# Tuning a minibinder against methyl-accepting protein IV

The target, methyl-accepting protein IV from Enterobacteriaceae: MCIRDRKLVDTAANTMTEIVSSVTQVNDIMGEIASASDEQRRGIEQVAQAVSQMDQVTQQNAALVEEAAAATDQLANQADHLSARVAVFKLEEQVVTQQESAPPQAVPVVS

The starting binder, 78 residues long: GPSSKKKAKLKKIILKELAKDLKISAKLASIKKKLEKNAKKLGFNPPLKEAVQAVIKQLSKILEPNSEFVVSIIKALS

Folding the sequences together gives this model.
Amino acid sequence: MCIRDRKLVDTAANTMTEIVSSVTQVNDIMGEIASASDEQRRGIEQVAQAVSQMDQVTQQNAALVEEAAAATDQLANQADHLSARVAVFKLEEQVVTQQESAPPQAVPVVS
Amino acid sequence: GPSSKKKAKLKKIILKELAKDLKISAKLASIKKKLEKNAKKLGFNPPLKEAVQAVIKQLSKILEPNSEFVVSIIKALS
């Protein structure tokens, strides 16, 4: 393998490292969002309990808070589903990229 | 090939579920606006106003990260 072939392999390896880093960052952000969403849902539920127990709470505000709690739970569930599907999608993308960029006998030209 | 077809089908599913996420977050944003409007009318009841404002604040803390999450998914699909 000559010096030029080694440079192409190093470039492909650096690109793969950047892709893995990007997937890790997205996974970290997804984890932070899921954790924050669950914490916020619990906080909203606590406020909903206080609002529903107050004699002075209007029925309209209590209904809105209950709707917010339900929609927050749905959003957390949807975020979890999206995170799982995006993770599978990124694994499929990595497999396709590796097959295209690293053929057994030839390295694809970068350009 | 079969891998390319599976990836395209998965992308379509993710876009459908992303639309569902945006619908739910739009509903939360609408509820937040209604609570903000109602909170302005609760000057006569400061403890209730503060409770409603606490919910409004929590909804903002959910909606902001969800917007970043949506952007990150769009980037991942491109």

The site is helical, spanning target M54 to E100. Hydrophobic target residues such as L64, L75, L82 and F89 lie among polar ones such as N61, Q78, R85 and E92. The binder meets them with two helices joined by a loop.

All structures and outcomes here are computed predictions, not assay results. Each step modifies the baseline, the best design so far.

Step 1. Binder I14 touches target R85, V86 and F89; binder E17 pairs with target R85 and contacts Q78 and L82; binder L77 touches target F89. True or false: I14L+E17D+L77F strengthens binding. Result: False; predicted binding gets weaker. D17 keeps the salt bridge and adds target H81, but L14 loses target V86 and F89, a plausible cost.

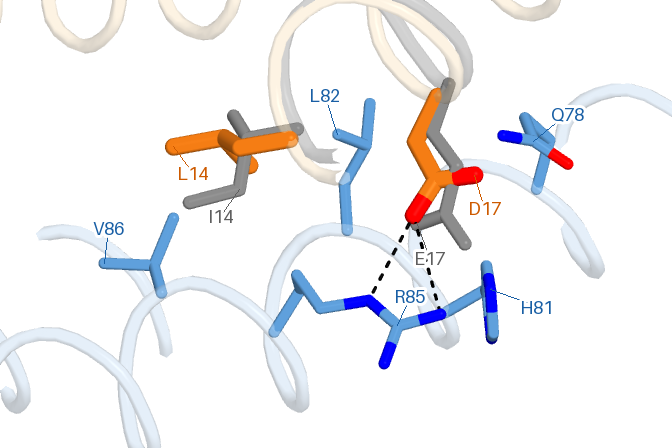
E17D and I14L near target H81, R85 and V86, with old side chains gray, new ones orange and target residues blue. Here and below, any dashes link polar atoms that lie close in one sampled model; some don't hold up in repeat predictions, and the text doesn't count them.

Step 2. Assume K7I+E17D+D21I+N66S is introduced, where K7 touches target F89 and E93, D21 target L82, and N66 target L75. Is binding predicted to drop? Result: Yes, it is. I7 and I21 broaden their contacts, but D17 retains only its salt bridge and S66 hardly reaches target L75. These losses may outweigh the gains.

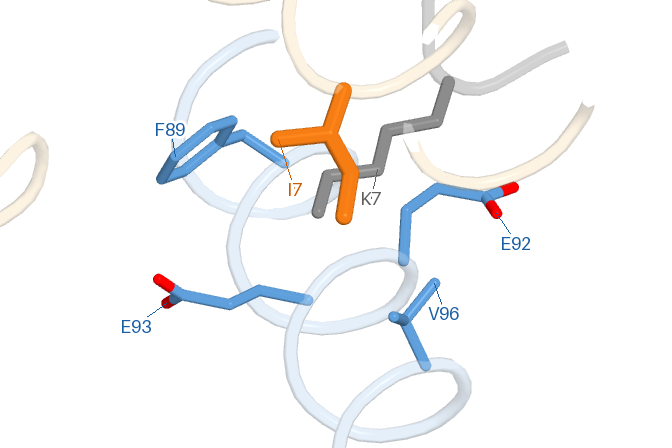
K7I beside target F89, E92, E93 and V96.

Step 3. Binder K34 rests against target L64, binder L48 against target V57, and binder F69 against target M30, I33, A79 and L82. Does K34Y+L48E+F69Y leave binding intact? Result: No, it severely impairs predicted binding. No reliable complex emerges, though adding a charge and a hydroxyl at hydrophobic contacts could be responsible.

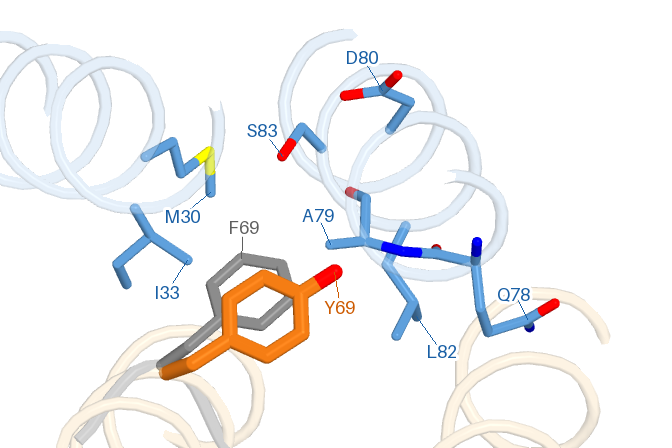
F69Y overlaid on the baseline pose near target M30, I33, A79 and L82.

Step 4. Binder K6 pairs with target E92, binder I13 and E17 meet target R85, and binder L35 touches target L64. Does the K6E+I13M+E17W+L35I variant bind more tightly than the baseline? Result: No; predicted binding is far weaker. Its placement is uncertain, but removing two salt bridges and setting an acid near target E92 may hurt.

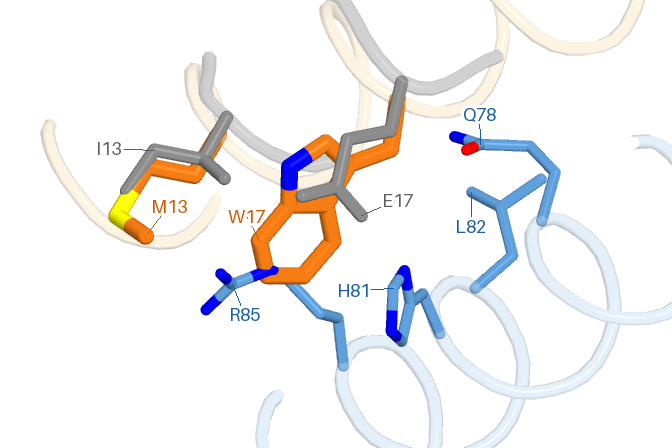
E17W and I13M overlaid on the baseline pose near target Q78 and R85.

Step 5. Binder K11 and L77 touch target F89, while binder L59 covers target A68. True or false: K11R+L59M+L77F strengthens binding. Result: False; modelled binding weakens. M59 and F77 keep their partners, but R11 leaves target F89. That loss may matter, as may L77F, shared with step 1.

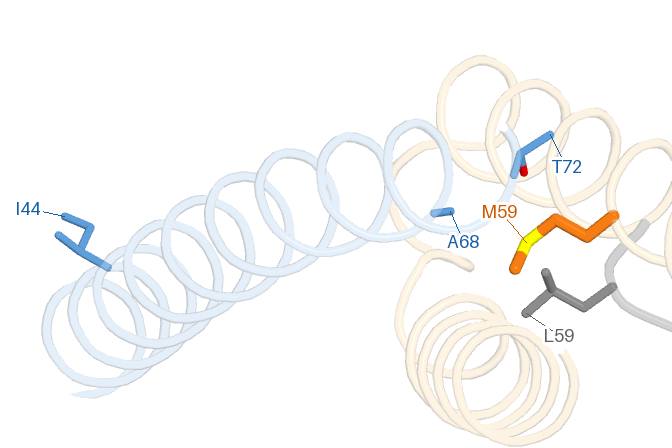
L59M beside target I44, A68 and T72.

Step 6. Assume S4R+K6R+V52T is introduced, where S4 has no lasting partner, K6 pairs with target E92, and V52, on the second helix, grazes target N61. Is binding predicted to drop? Result: No, it is predicted to rise, and this becomes the baseline. R4 forms a salt bridge with target E100, R6 keeps target E92, and T52 hydrogen-bonds to target N61 in place of binder N38. The new polar pairings probably help, though neither is tested alone.

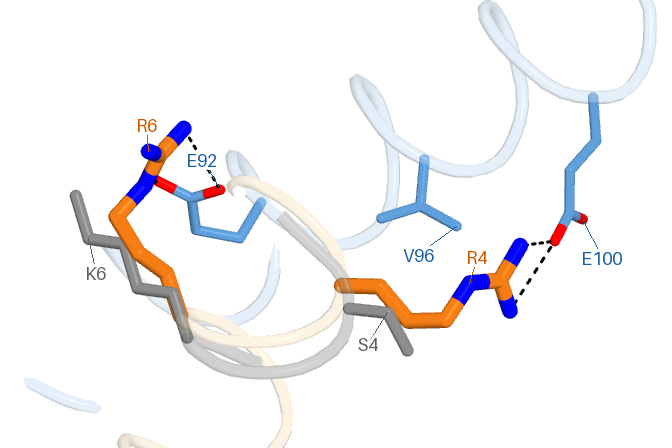
K6R and S4R beside target E92, V96 and E100.

Step 7. Binder R4 pairs with target E100, while binder S25 grazes target L75, N38 touches target V57, and I62 covers target T72. Does R4H+S25N+N38F+I62S leave binding intact? Result: No, predicted binding suffers greatly. Without a dependable structure, losing the arginine's charge and the isoleucine's bulk is only a possible explanation.

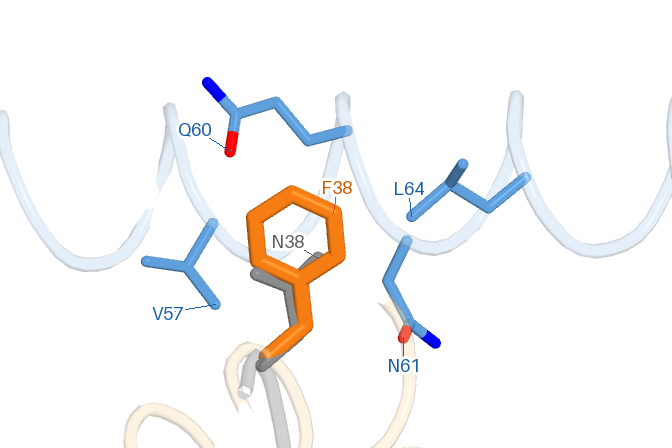
N38F overlaid on the baseline pose near target V57 and N61.

Step 8. Binder P2 lacks a stable contact, E17 pairs with target R85, I31 touches target L64, E67 and A68, and the binder loop's L42 meets target V57. Does P2M+E17K+I31M+L42I tighten binding? Result: No; computed binding is much weaker. The new contacts are unresolved, but K17 may repel target R85.

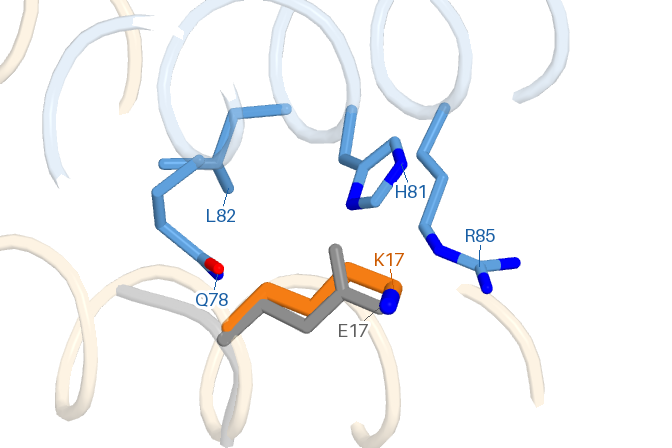
E17K overlaid on the baseline pose near target H81 and R85.

Step 9. Binder R6, E17 and N66 contact target E92, R85 and L75, respectively. True or false: R6F+E17R+N66D strengthens binding. Result: False; predicted binding falls sharply. No trustworthy arrangement appears. A positive charge facing target R85 is again suspect, as is an acid beside target L75.

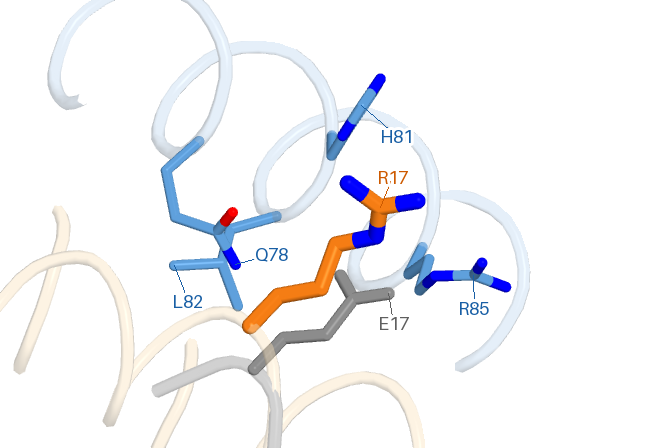
E17R overlaid on the baseline pose near target L82 and R85.

Step 10. Assume S25M+T52Y+I62S is introduced, where S25 grazes target L75, T52 hydrogen-bonds to target N61, and I62 covers target T72. Is binding predicted to drop? Result: Yes, steeply. M25 settles against target L75 and Y52 against target N61 and V65, but the threonine's hydrogen bond disappears and S62 scarcely reaches target T72. Added bulk apparently cannot replace those interactions.

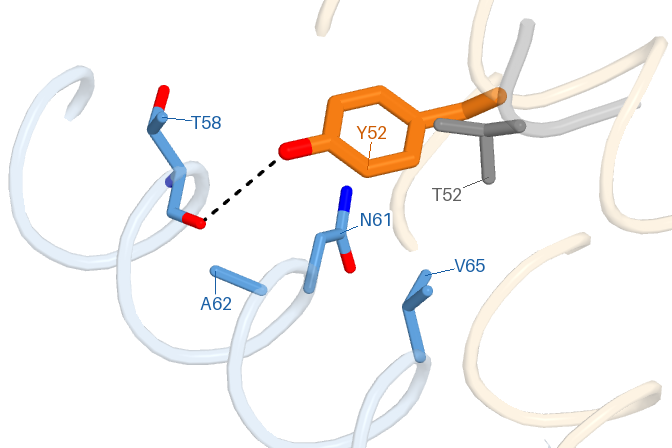
T52Y beside target N61 and V65.

Step 11. Binder R6 pairs with target E92, and L28 covers target A68, A71 and L75. Binder F44 touches target M54, and A76 skims the patch around target F89. Does R6Q+L28W+F44V+A76Y leave binding intact? Result: No, modelled binding is badly impaired. The binder cannot be placed reliably; perhaps tryptophan is too large where leucine fits against two alanines.

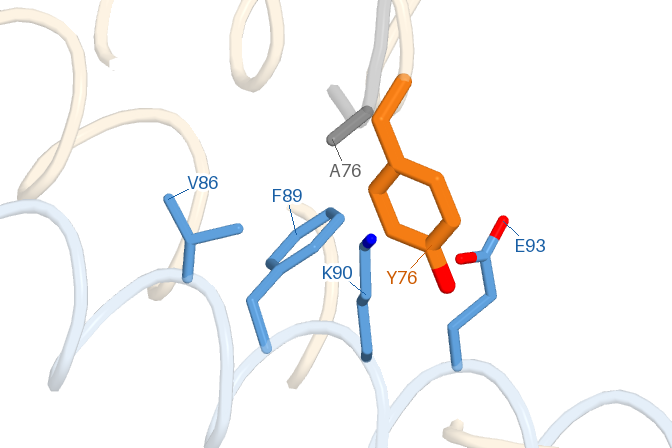
A76Y overlaid on the baseline pose near target V86, F89, K90 and E93.

Step 12. Binder S3 brushes the region around target V96, while binder I13 and E17 meet target R85. Does the S3G+I13L+E17D variant bind more tightly? Result: No, predicted binding is essentially unchanged, and the baseline stays. L13 and D17 both retain target R85, and D17 hydrogen-bonds to target H81. Aspartate is tolerated here, suggesting that the declines in steps 1 and 2 involve its companion substitutions.

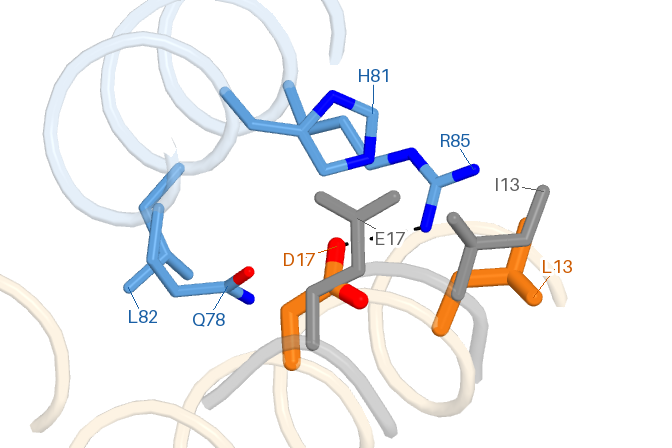
E17D and I13L beside target Q78, H81 and R85.

Step 13. Binder R6 and E17 form salt bridges with target E92 and R85, and binder L10 touches target V88 and F89. True or false: R6G+L10Q+E17M strengthens binding. Result: False; predicted binding holds level, and the baseline stays. Both bridges vanish, as does binder R4's, but Q10 hydrogen-bonds to target R85 and M17 lies against target H81, L82 and R85. These contacts may compensate, so lost bridges alone are unlikely to explain the earlier collapses.

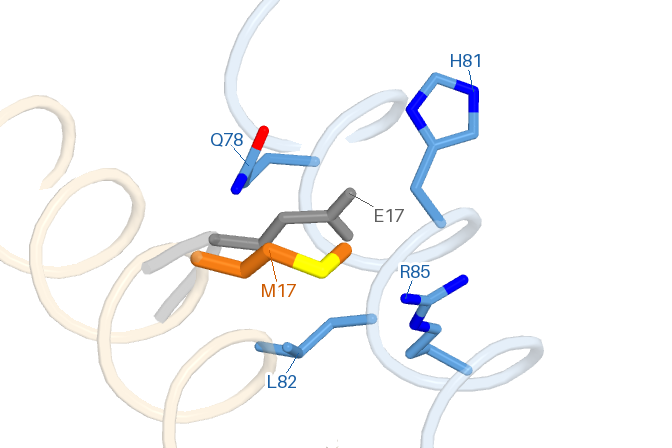
E17M beside target H81, L82 and R85.

Step 14. Assume S3G+K7I+F44G+A76M is introduced, where S3 and A76 only skim the target, K7 touches target F89 and E93, and F44 touches target M54. Is binding predicted to drop? Result: No, it is predicted to rise, giving a new baseline. I7 spans target F89, E92, E93 and V96, while M76 covers target V86, F89 and K90; both glycines make little contact. Enclosing target F89 from both helices probably helps, though K7I also appears in the weaker step 2 and cannot take sole credit.

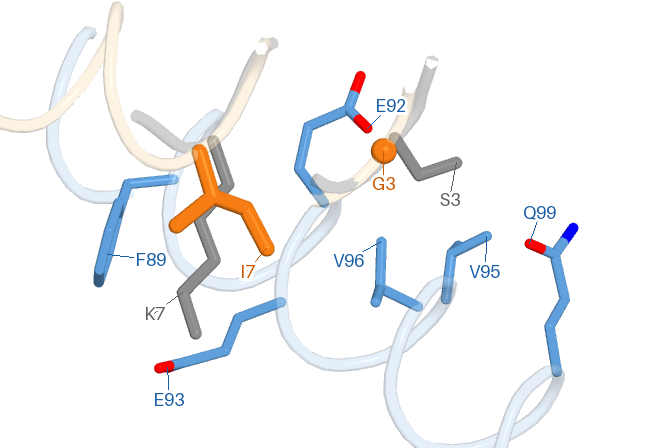
K7I and S3G beside target F89, E92, E93 and V96.

Step 15. Binder I24 touches target A71, Q74, L75 and Q78; binder K41 grazes target V57, and N45 meets target M54. Does I24L+K41E+N45R leave binding intact? Result: No, it impairs predicted binding. L24 loses target A71 and Q78, and R45 leaves target M54. Isoleucine's branching may suit this surface better.

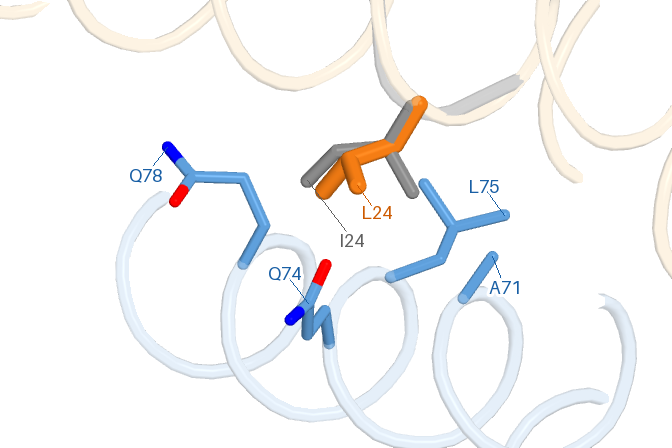
I24L beside target A71, Q74, L75 and Q78.

Step 16. Binder E17 now hydrogen-bonds to target Q78 and touches L82, without its salt bridge. Binder G44 grazes target M54, and L59 covers target A68. Does E17Q+G44M+L59Y tighten binding? Result: No; expected binding is far weaker. The binder shifts, putting Q17 by target Q60 and L64, while M44 and Y59 lack stable partners. Tyrosine may crowd the close fit at target A68.

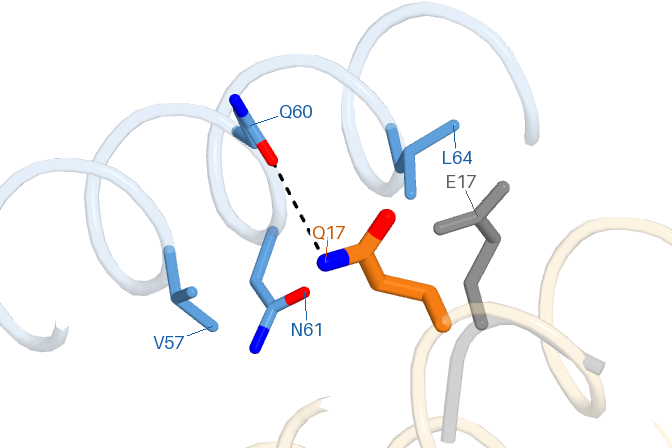
E17Q beside target Q60 and L64, with the baseline overlaid on the new pose.

Step 17. Binder I7 and M76 flank target F89, and binder I13 touches target R85. True or false: I7L+I13L+M76F strengthens binding. Result: False; computed binding is about the same, and the baseline stays. L7 and F76 keep the same partners, suggesting some freedom in hydrophobic shape. L13 eases away from target R85 while binder E17 regains its bridge.

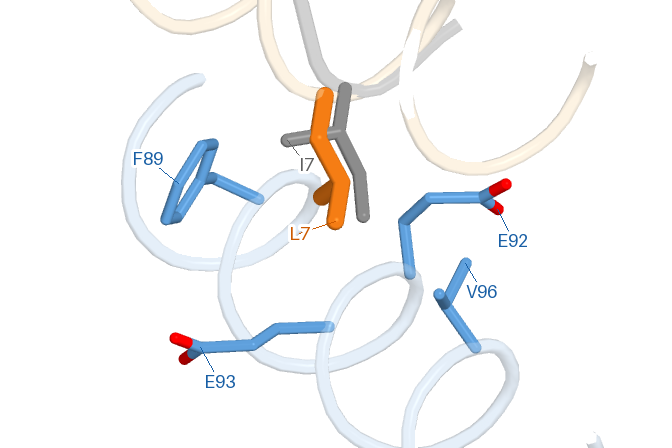
I7L beside target F89, E92, E93 and V96.

Step 18. Assume E17N+D21I+N38W is introduced, where E17 hydrogen-bonds to target Q78, D21 touches target L82, and N38 touches target V57 and hydrogen-bonds to target N61. Is binding predicted to drop? Result: Yes, greatly. The modelled complex is too uncertain for contacts to explain why.

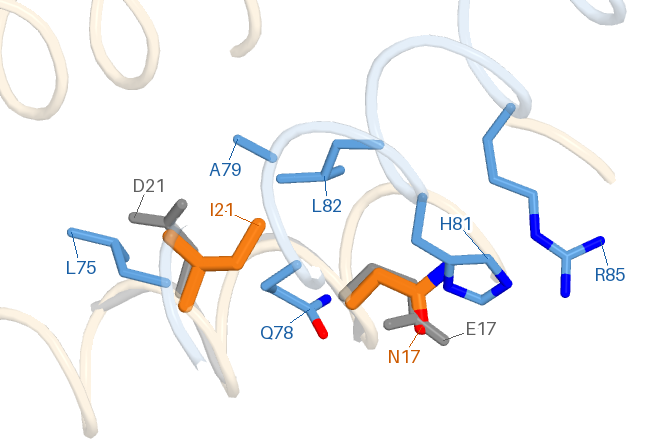
E17N and D21I overlaid on the baseline pose near target Q78 and L82.

The best predicted binder comes from step 14 and carries S3G+S4R+K6R+K7I+F44G+V52T+A76M. It ranks above the starting design, and its interface is confidently modelled.

Its sequence: GPGRKRIAKLKKIILKELAKDLKISAKLASIKKKLEKNAKKLGGNPPLKEATQAVIKQLSKILEPNSEFVVSIIKMLS

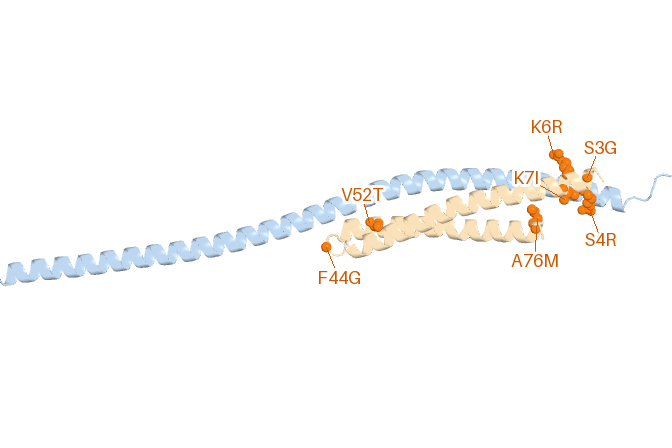
The final complex, target pale blue and binder pale orange, with side chains that differ from the start as orange spheres.

The predictions favor a long hydrophobic seam: binder L10, I14, L18, I24, L28, I31 and L35 on the first helix, and L59, I62, F69, I73 and L77 on the second. Around target F89, they favor isoleucine or leucine at binder position 7 together with methionine or phenylalanine at 76. They also favor, as a set, binder arginines at 4 and 6 facing target E100 and E92, and threonine at 52 facing target N61. Binder position 17 accepts glutamate and, in suitable company, aspartate or methionine.

The predictions argue against positive charge at binder position 17, large aromatics at 28, 38, 52 or 59, serine at 62, isoleucine at 21 and phenylalanine at 77. Each appears only alongside other substitutions, so these cautions remain inferences.